# Substitutions in a nanobody against a bacterial glutaredoxin family protein

The nanobody covers a surface of its target, a bacterial glutaredoxin family protein, made up of two helical segments, the loops that follow them and the N-terminus. All structures and binding outcomes described here are computed, and none comes from an experiment.

Target sequence: MSCEITLYTRGDCCLCEEMKEVVRRVAAEFSLRVSETDIDISDDLRRLYGSEVPVLFINGRKAFKYRVTEEELKKRLLREMDPAARH

Starting nanobody: QVQLQESGGGLVQAGGSLRLSCAASERITSFVIIGWYRQAPGKEREFVATITPTSFTQYADSVKGRFTISRDNAKNTVYLQMNSLKPEDTAVYYCAAVRFRGGEQEDYWGQGTQVTVSS

The two are predicted to dock like this:
Amino acid sequence: MSCEITLYTRGDCCLCEEMKEVVRRVAAEFSLRVSETDIDISDDLRRLYGSEVPVLFINGRKAFKYRVTEEELKKRLLREMDPAARH
Amino acid sequence: QVQLQESGGGLVQAGGSLRLSCAASERITSFVIIGWYRQAPGKEREFVATITPTSFTQYADSVKGRFTISRDNAKNTVYLQMNSLKPEDTAVYYCAAVRFRGGEQEDYWGQGTQVTVSS
Repeated sequence: MSCEITLYTRGDCCLCEEMKEVVRRVAAEFSLRVSETDIDISDDLRRLYGSEVPVLFINGRKAFKYRVTEEELKKRLLREMDPAARH
Repeated sequence: QVQLQESGGGLVQAGGSLRLSCAASERITSFVIIGWYRQAPGKEREFVATITPTSFTQYADSVKGRFTISRDNAKNTVYLQMNSLKPEDTAVYYCAAVRFRGGEQEDYWGQGTQVTVSS
């Protein structure tokens, strides 16, 4: 099982830059990779996420949009990593 | 191979204290989390407390204010200080650690230490 983090953003987006900063710091602490995608590279992505950016997916599920704190993100990731659920 | 060994369990009266230790065979800074889980007879194994390499901690609501998780990197050991123990804290306590290798989560478990709290 992997822990996949995907962040959809766009250019000239203050909330997007704020969320990138939080996500990058927390992912670095947890040694996780983050896939960052500018939705404006694809008409399909613009249709799907144009009103929801920044939007953060964890393991393919929408986890946060617009804002997240480091504490909120760490708590969410710890739930995803829970080894008791896998025992 | 990563090995985790718990110690410090035992029998204690309600209101008492115990300190559990989890000694790791590798540097504990190599894990993204290390924590304590517990399992009472007939129940699922449940989260108790976790700590990250930067000392971010999380606790189950049932133990907040009574239990404290800590780490000693030089000794490759994580501790659980359990105060104000209650009979409902009776369980086998397990140390577990998580890391990622090649994008895959790897979980490691100790064999457990019994904690029994008598009324």

Residues are numbered sequentially along each chain, not by an antibody scheme. Every substitution is in the binder. Each candidate is built on the best design so far and compared with it, and its substitutions are kept only if it comes out ahead.

(1) V32->I comes out level with the starting design in the prediction. Valine and isoleucine at this CDR1 position both rest against target F30, and the extra methyl group finds no new partner.

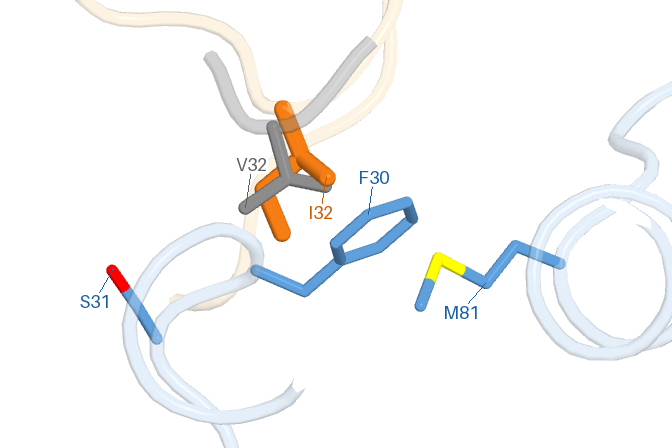
V32->I beside target F30 and M81, with the old side chain in gray, the new one in orange and target residues in blue. Each close-up shows one of several predicted models, with close polar atoms joined by dashes; the discussion ignores those that don't recur across predictions.

(2) Q105->R, in CDR3, leaves the prediction about the same. Arginine keeps the hydrogen bond to the backbone of target M81 but gives up the contacts with target M1 and R86, apparently at little net cost.

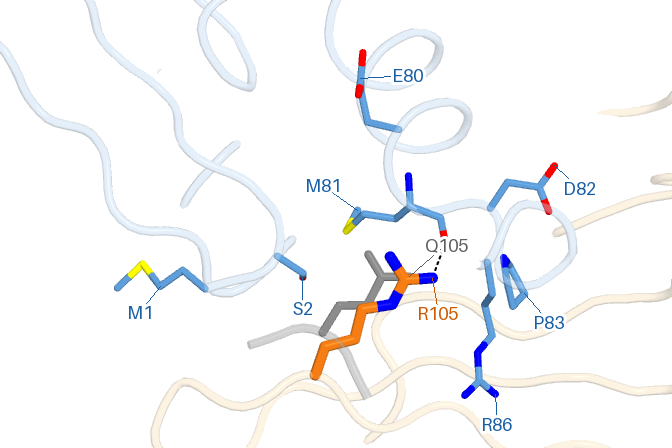
Q105->R with target M1, M81 and R86.

(3) F56->P comes out far behind. In CDR2, phenylalanine lies against target E71, K74 and L78 along one helix. With proline the complex cannot be modelled reliably, so lost packing and a distorted loop are only possible explanations.

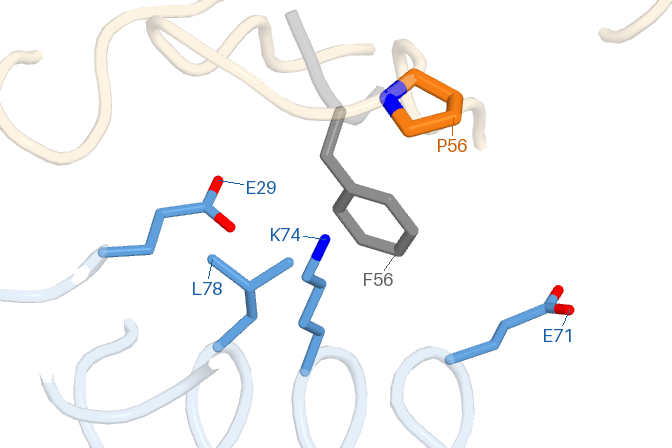
F56->P with target E71, K74 and L78.

(4) T54->Q makes no appreciable difference. Glutamine at this CDR2 position still touches target E29 but lacks threonine's hydrogen bond to it, which suggests that this bond is dispensable.

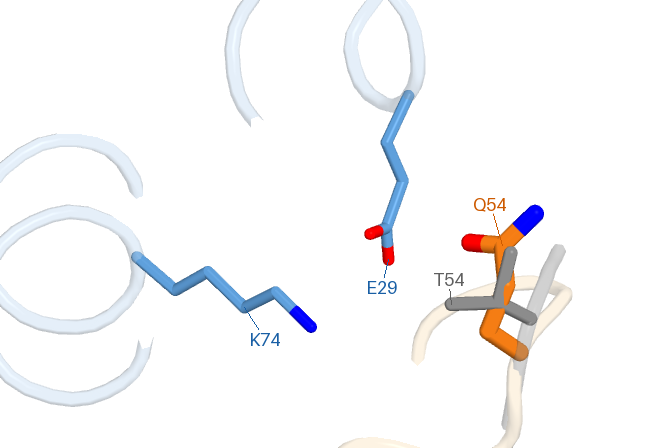
T54->Q near target E29 and K74.

(5) With F56->L, the candidate falls behind. Leucine keeps target K74 and reaches E29, but loses E71 and L78. A branched hydrophobic side chain seems to cover this helix less well than a broad ring.

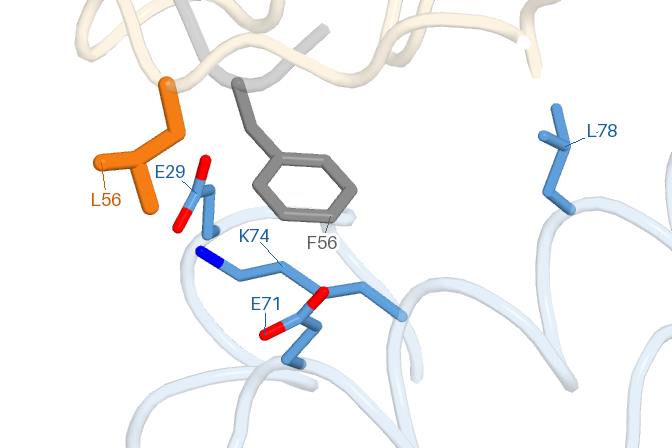
F56->L among target E29, E71, K74 and L78.

(6) P53->R comes out ahead in the prediction and is kept. The CDR2 proline has no consistent partner, whereas arginine donates a hydrogen bond to target S31. The gain may reflect this bond, a freer loop backbone, or both.

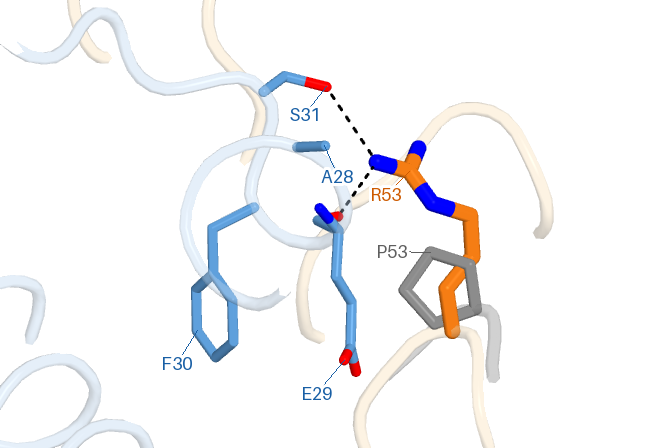
P53->R beside target A28, E29, F30 and S31.

(7) Q58->D finishes even with the best design so far. The shorter CDR2 side chain stays on target K75, without forming a salt bridge, and loses target L78. Binder K64 also comes near target K75, and their repulsion may offset any benefit of the added negative charge.

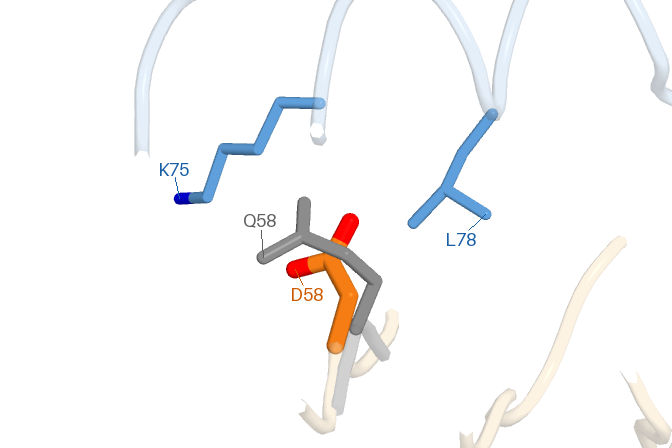
Q58->D with target K75 and L78.

(8) V32->L/E104->M changes the prediction little. Leucine adds target M81 to the existing contact with F30, and the CDR3 methionine settles against target M1, which glutamate only grazes. The added hydrophobic contact brings the pair no evident advantage.

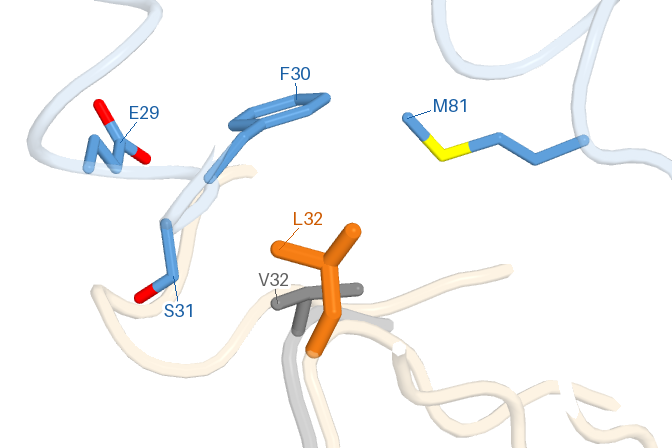
V32->L near target F30 and M81.

(9) F56->D puts the candidate far behind. Aspartate forms a salt bridge with target K74 but gives up the ring's packing against E71, K74 and L78. An ion pair appears to be a poor exchange for covering leucine and the aliphatic parts of these charged side chains.

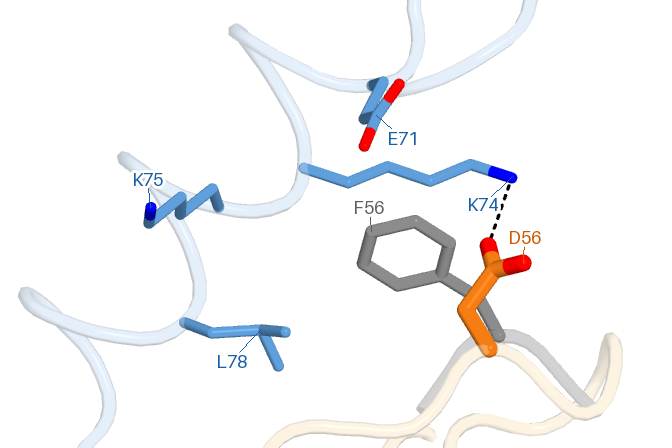
F56->D with target E71, K74, K75 and L78.

(10) F100->H, in CDR3, moves ahead and is carried forward. Histidine retains target L32 and M81, trades C3 for S2, and makes a hydrogen bond to the backbone of target F30, which phenylalanine's ring cannot do. Binder G103 also gains hydrogen bonds to target S2, and binder T52 meets target F30, while contacts with target H87 are lost. The new polar bonds plausibly seat the loop better.

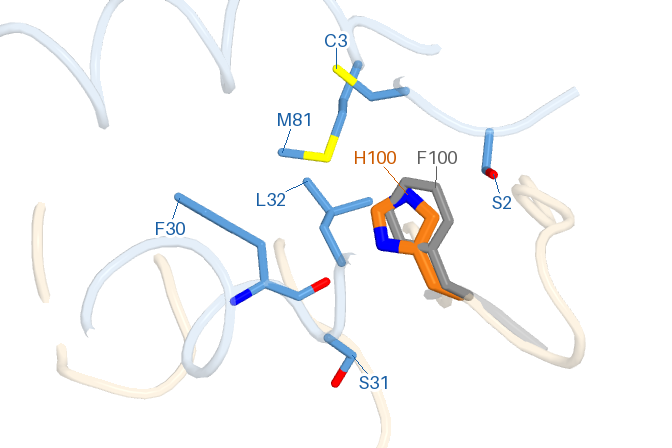
F100->H among target S2, F30, L32 and M81.

(11) H100->Y comes out behind in the prediction. Tyrosine still lies on target L32 and M81, but the bond to the target F30 backbone disappears, as do those between binder G103 and target S2. The larger ring seems to disrupt this arrangement, and regained contacts with target M1 and H87 do not compensate.

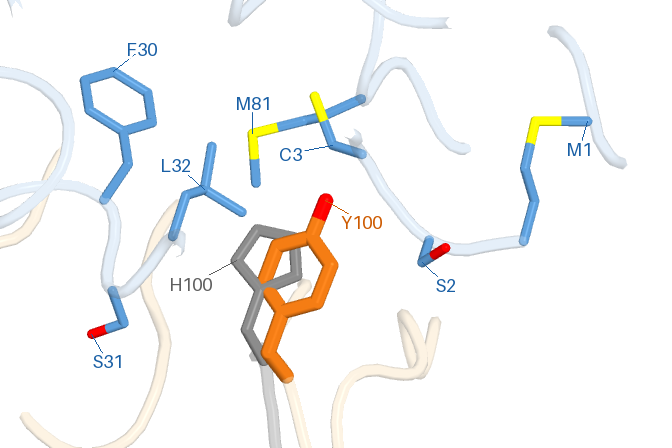
H100->Y with target S2, F30, L32 and M81.

(12) For F56->Q, the prediction drops far behind. Glutamine touches and hydrogen-bonds to target K74 but loses E71 and L78. As with aspartate, a polar link to the lysine apparently cannot replace the aromatic surface.

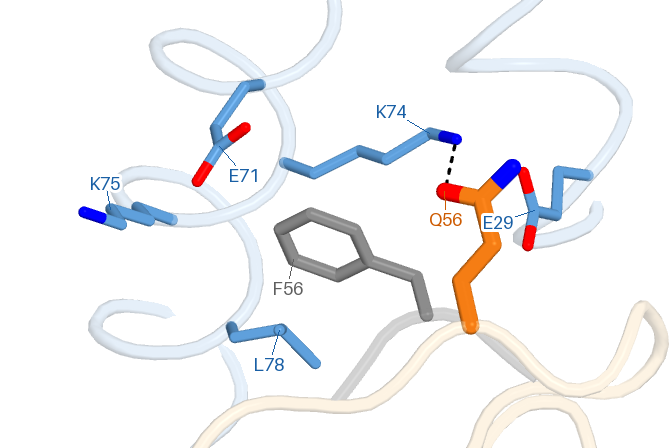
F56->Q beside target E71, K74 and L78.

(13) T54->S comes out neither ahead nor behind. Serine keeps a hydroxyl and bonds to target E29 through both side chain and backbone, so threonine's methyl group appears unnecessary.

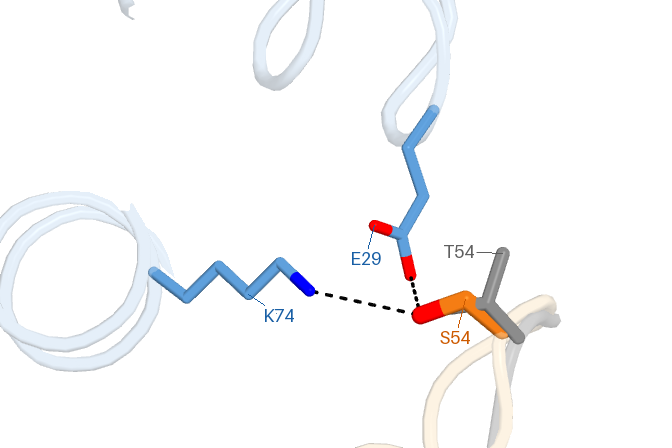
T54->S with target E29 and K74.

(14) I33->F/H100->Y comes out ahead, and both substitutions are kept. In CDR1, F33 leaves target F30 and spans L78, M81 and P83. Binder Y100 touches target S2, S31, L32 and M81, and bonds to the backbone of C3 in place of F30. Binder T50 also reaches target L78, although the G103 bonds are again lost. Since tyrosine alone falls behind in candidate 11, F33 makes the difference in this pair, perhaps through its own packing or by repositioning the tyrosine. Its effect alongside histidine is untested.

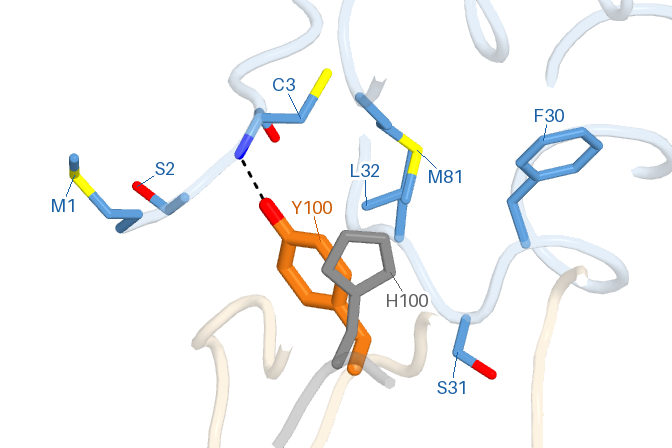
H100->Y among target S2, C3, S31, L32 and M81.

(15) V98->F lands far behind the best design so far. The CDR3 valine sits on target P83, whereas phenylalanine contacts M81 and R86 instead. Binder Y37 gains a bond to target D82 but loses P83, and binder Q105 loses its bonds to target M1 and M81. The ring is probably too bulky here and displaces its neighbors.

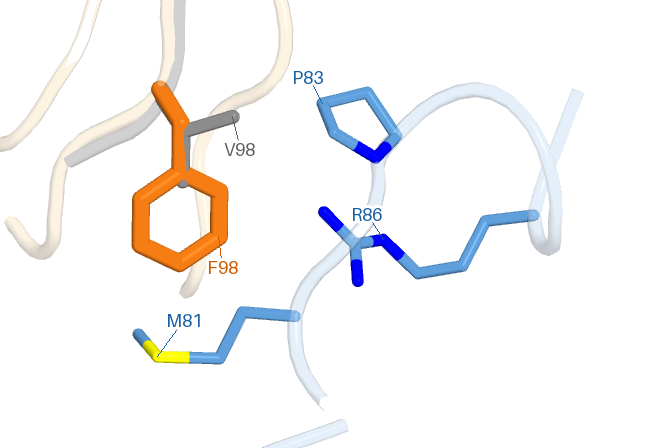
V98->F with target M81, P83 and R86.

(16) R53->Q/T54->K leaves the prediction essentially unchanged. Both positions lose their hydrogen bonds, R53 to target E29 and S31, and T54 to target E29. Lysine rests on that glutamate and glutamine only brushes it. The contacts do not explain this tolerance, which hints that candidate 6 owes more to removing proline than to arginine's bond.

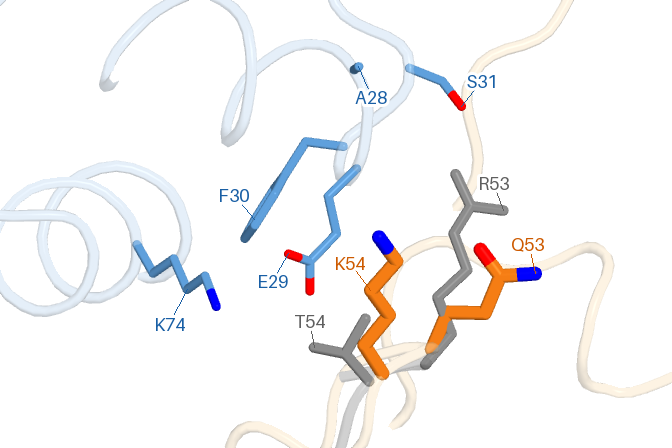
R53->Q/T54->K near target E29, S31 and K74.

(17) With Q58->L, the candidate comes out level. Leucine contacts target K75 and L78 just as glutamine does, so the amide seems to contribute nothing specific.

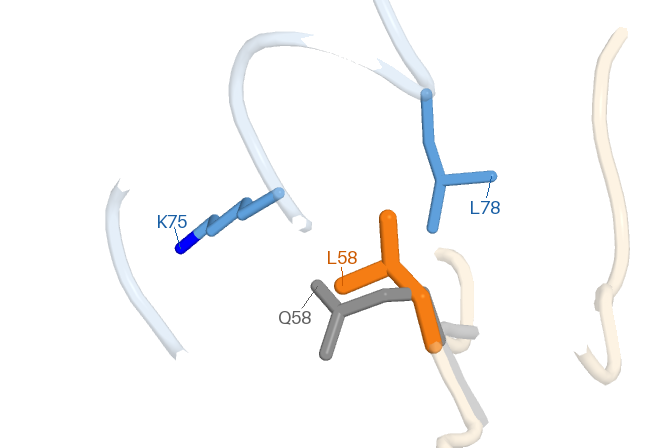
Q58->L beside target K75 and L78.

(18) Q105->F comes out ahead in the prediction and is kept. The hydrogen bonds to the backbone of target M1 and M81 give way to a ring lying against M1, S2, C3, M81 and R86, and binder Y37 gains a bond to target D82. Broad packing across both ends of the target chain, which arginine does not provide, is the likely advantage.

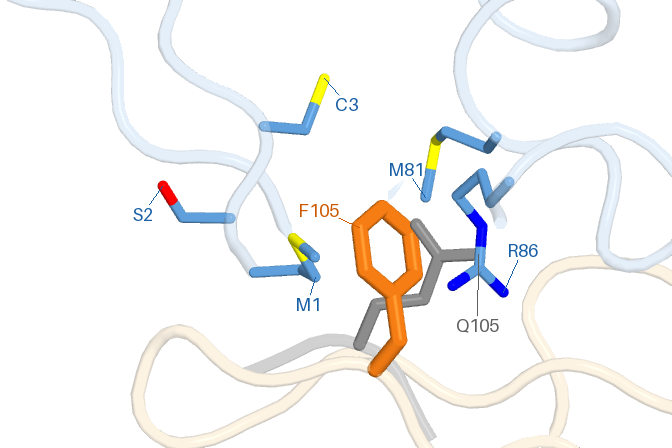
Q105->F among target M1, S2, C3, M81 and R86.

The best design overall carries I33->F/P53->R/F100->Y/Q105->F. It comes out far ahead of the starting nanobody in the prediction, and its interface is modelled with confidence.

Final nanobody: QVQLQESGGGLVQAGGSLRLSCAASERITSFVFIGWYRQAPGKEREFVATITRTSFTQYADSVKGRFTISRDNAKNTVYLQMNSLKPEDTAVYYCAAVRYRGGEFEDYWGQGTQVTVSS

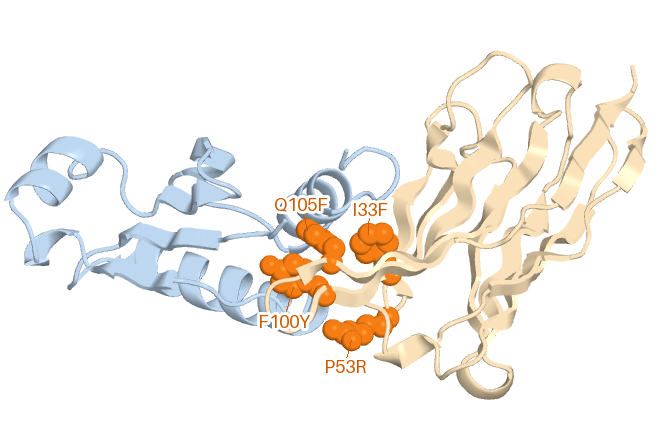
The final complex, with the target in pale blue, the binder in pale orange and side chains that differ from the start as orange spheres.

Against this target, the predictions favor aromatic side chains around target L78 and M81. Binder F56 covers the helix bearing target E71, K74 and L78, binder F33 extends that coverage to target P83, and binder F105 links target M81 to the N-terminus. Binder position 100 favors a ring that also hydrogen-bonds to the target backbone: histidine with I33, or tyrosine with F33. Binder Y37, D107 and W109 contact the target's C-terminal loop, but alternatives there are untested.

Arginine is favored over proline at binder position 53, though its hydrogen bonds may be optional, and positions 32, 54, 58 and 104 tolerate the substitutions tried without gain. The predictions disfavor replacing the compact V98 with a bulky ring, and they disfavor giving up F56, especially for proline or a polar side chain, even one that bonds to target K74.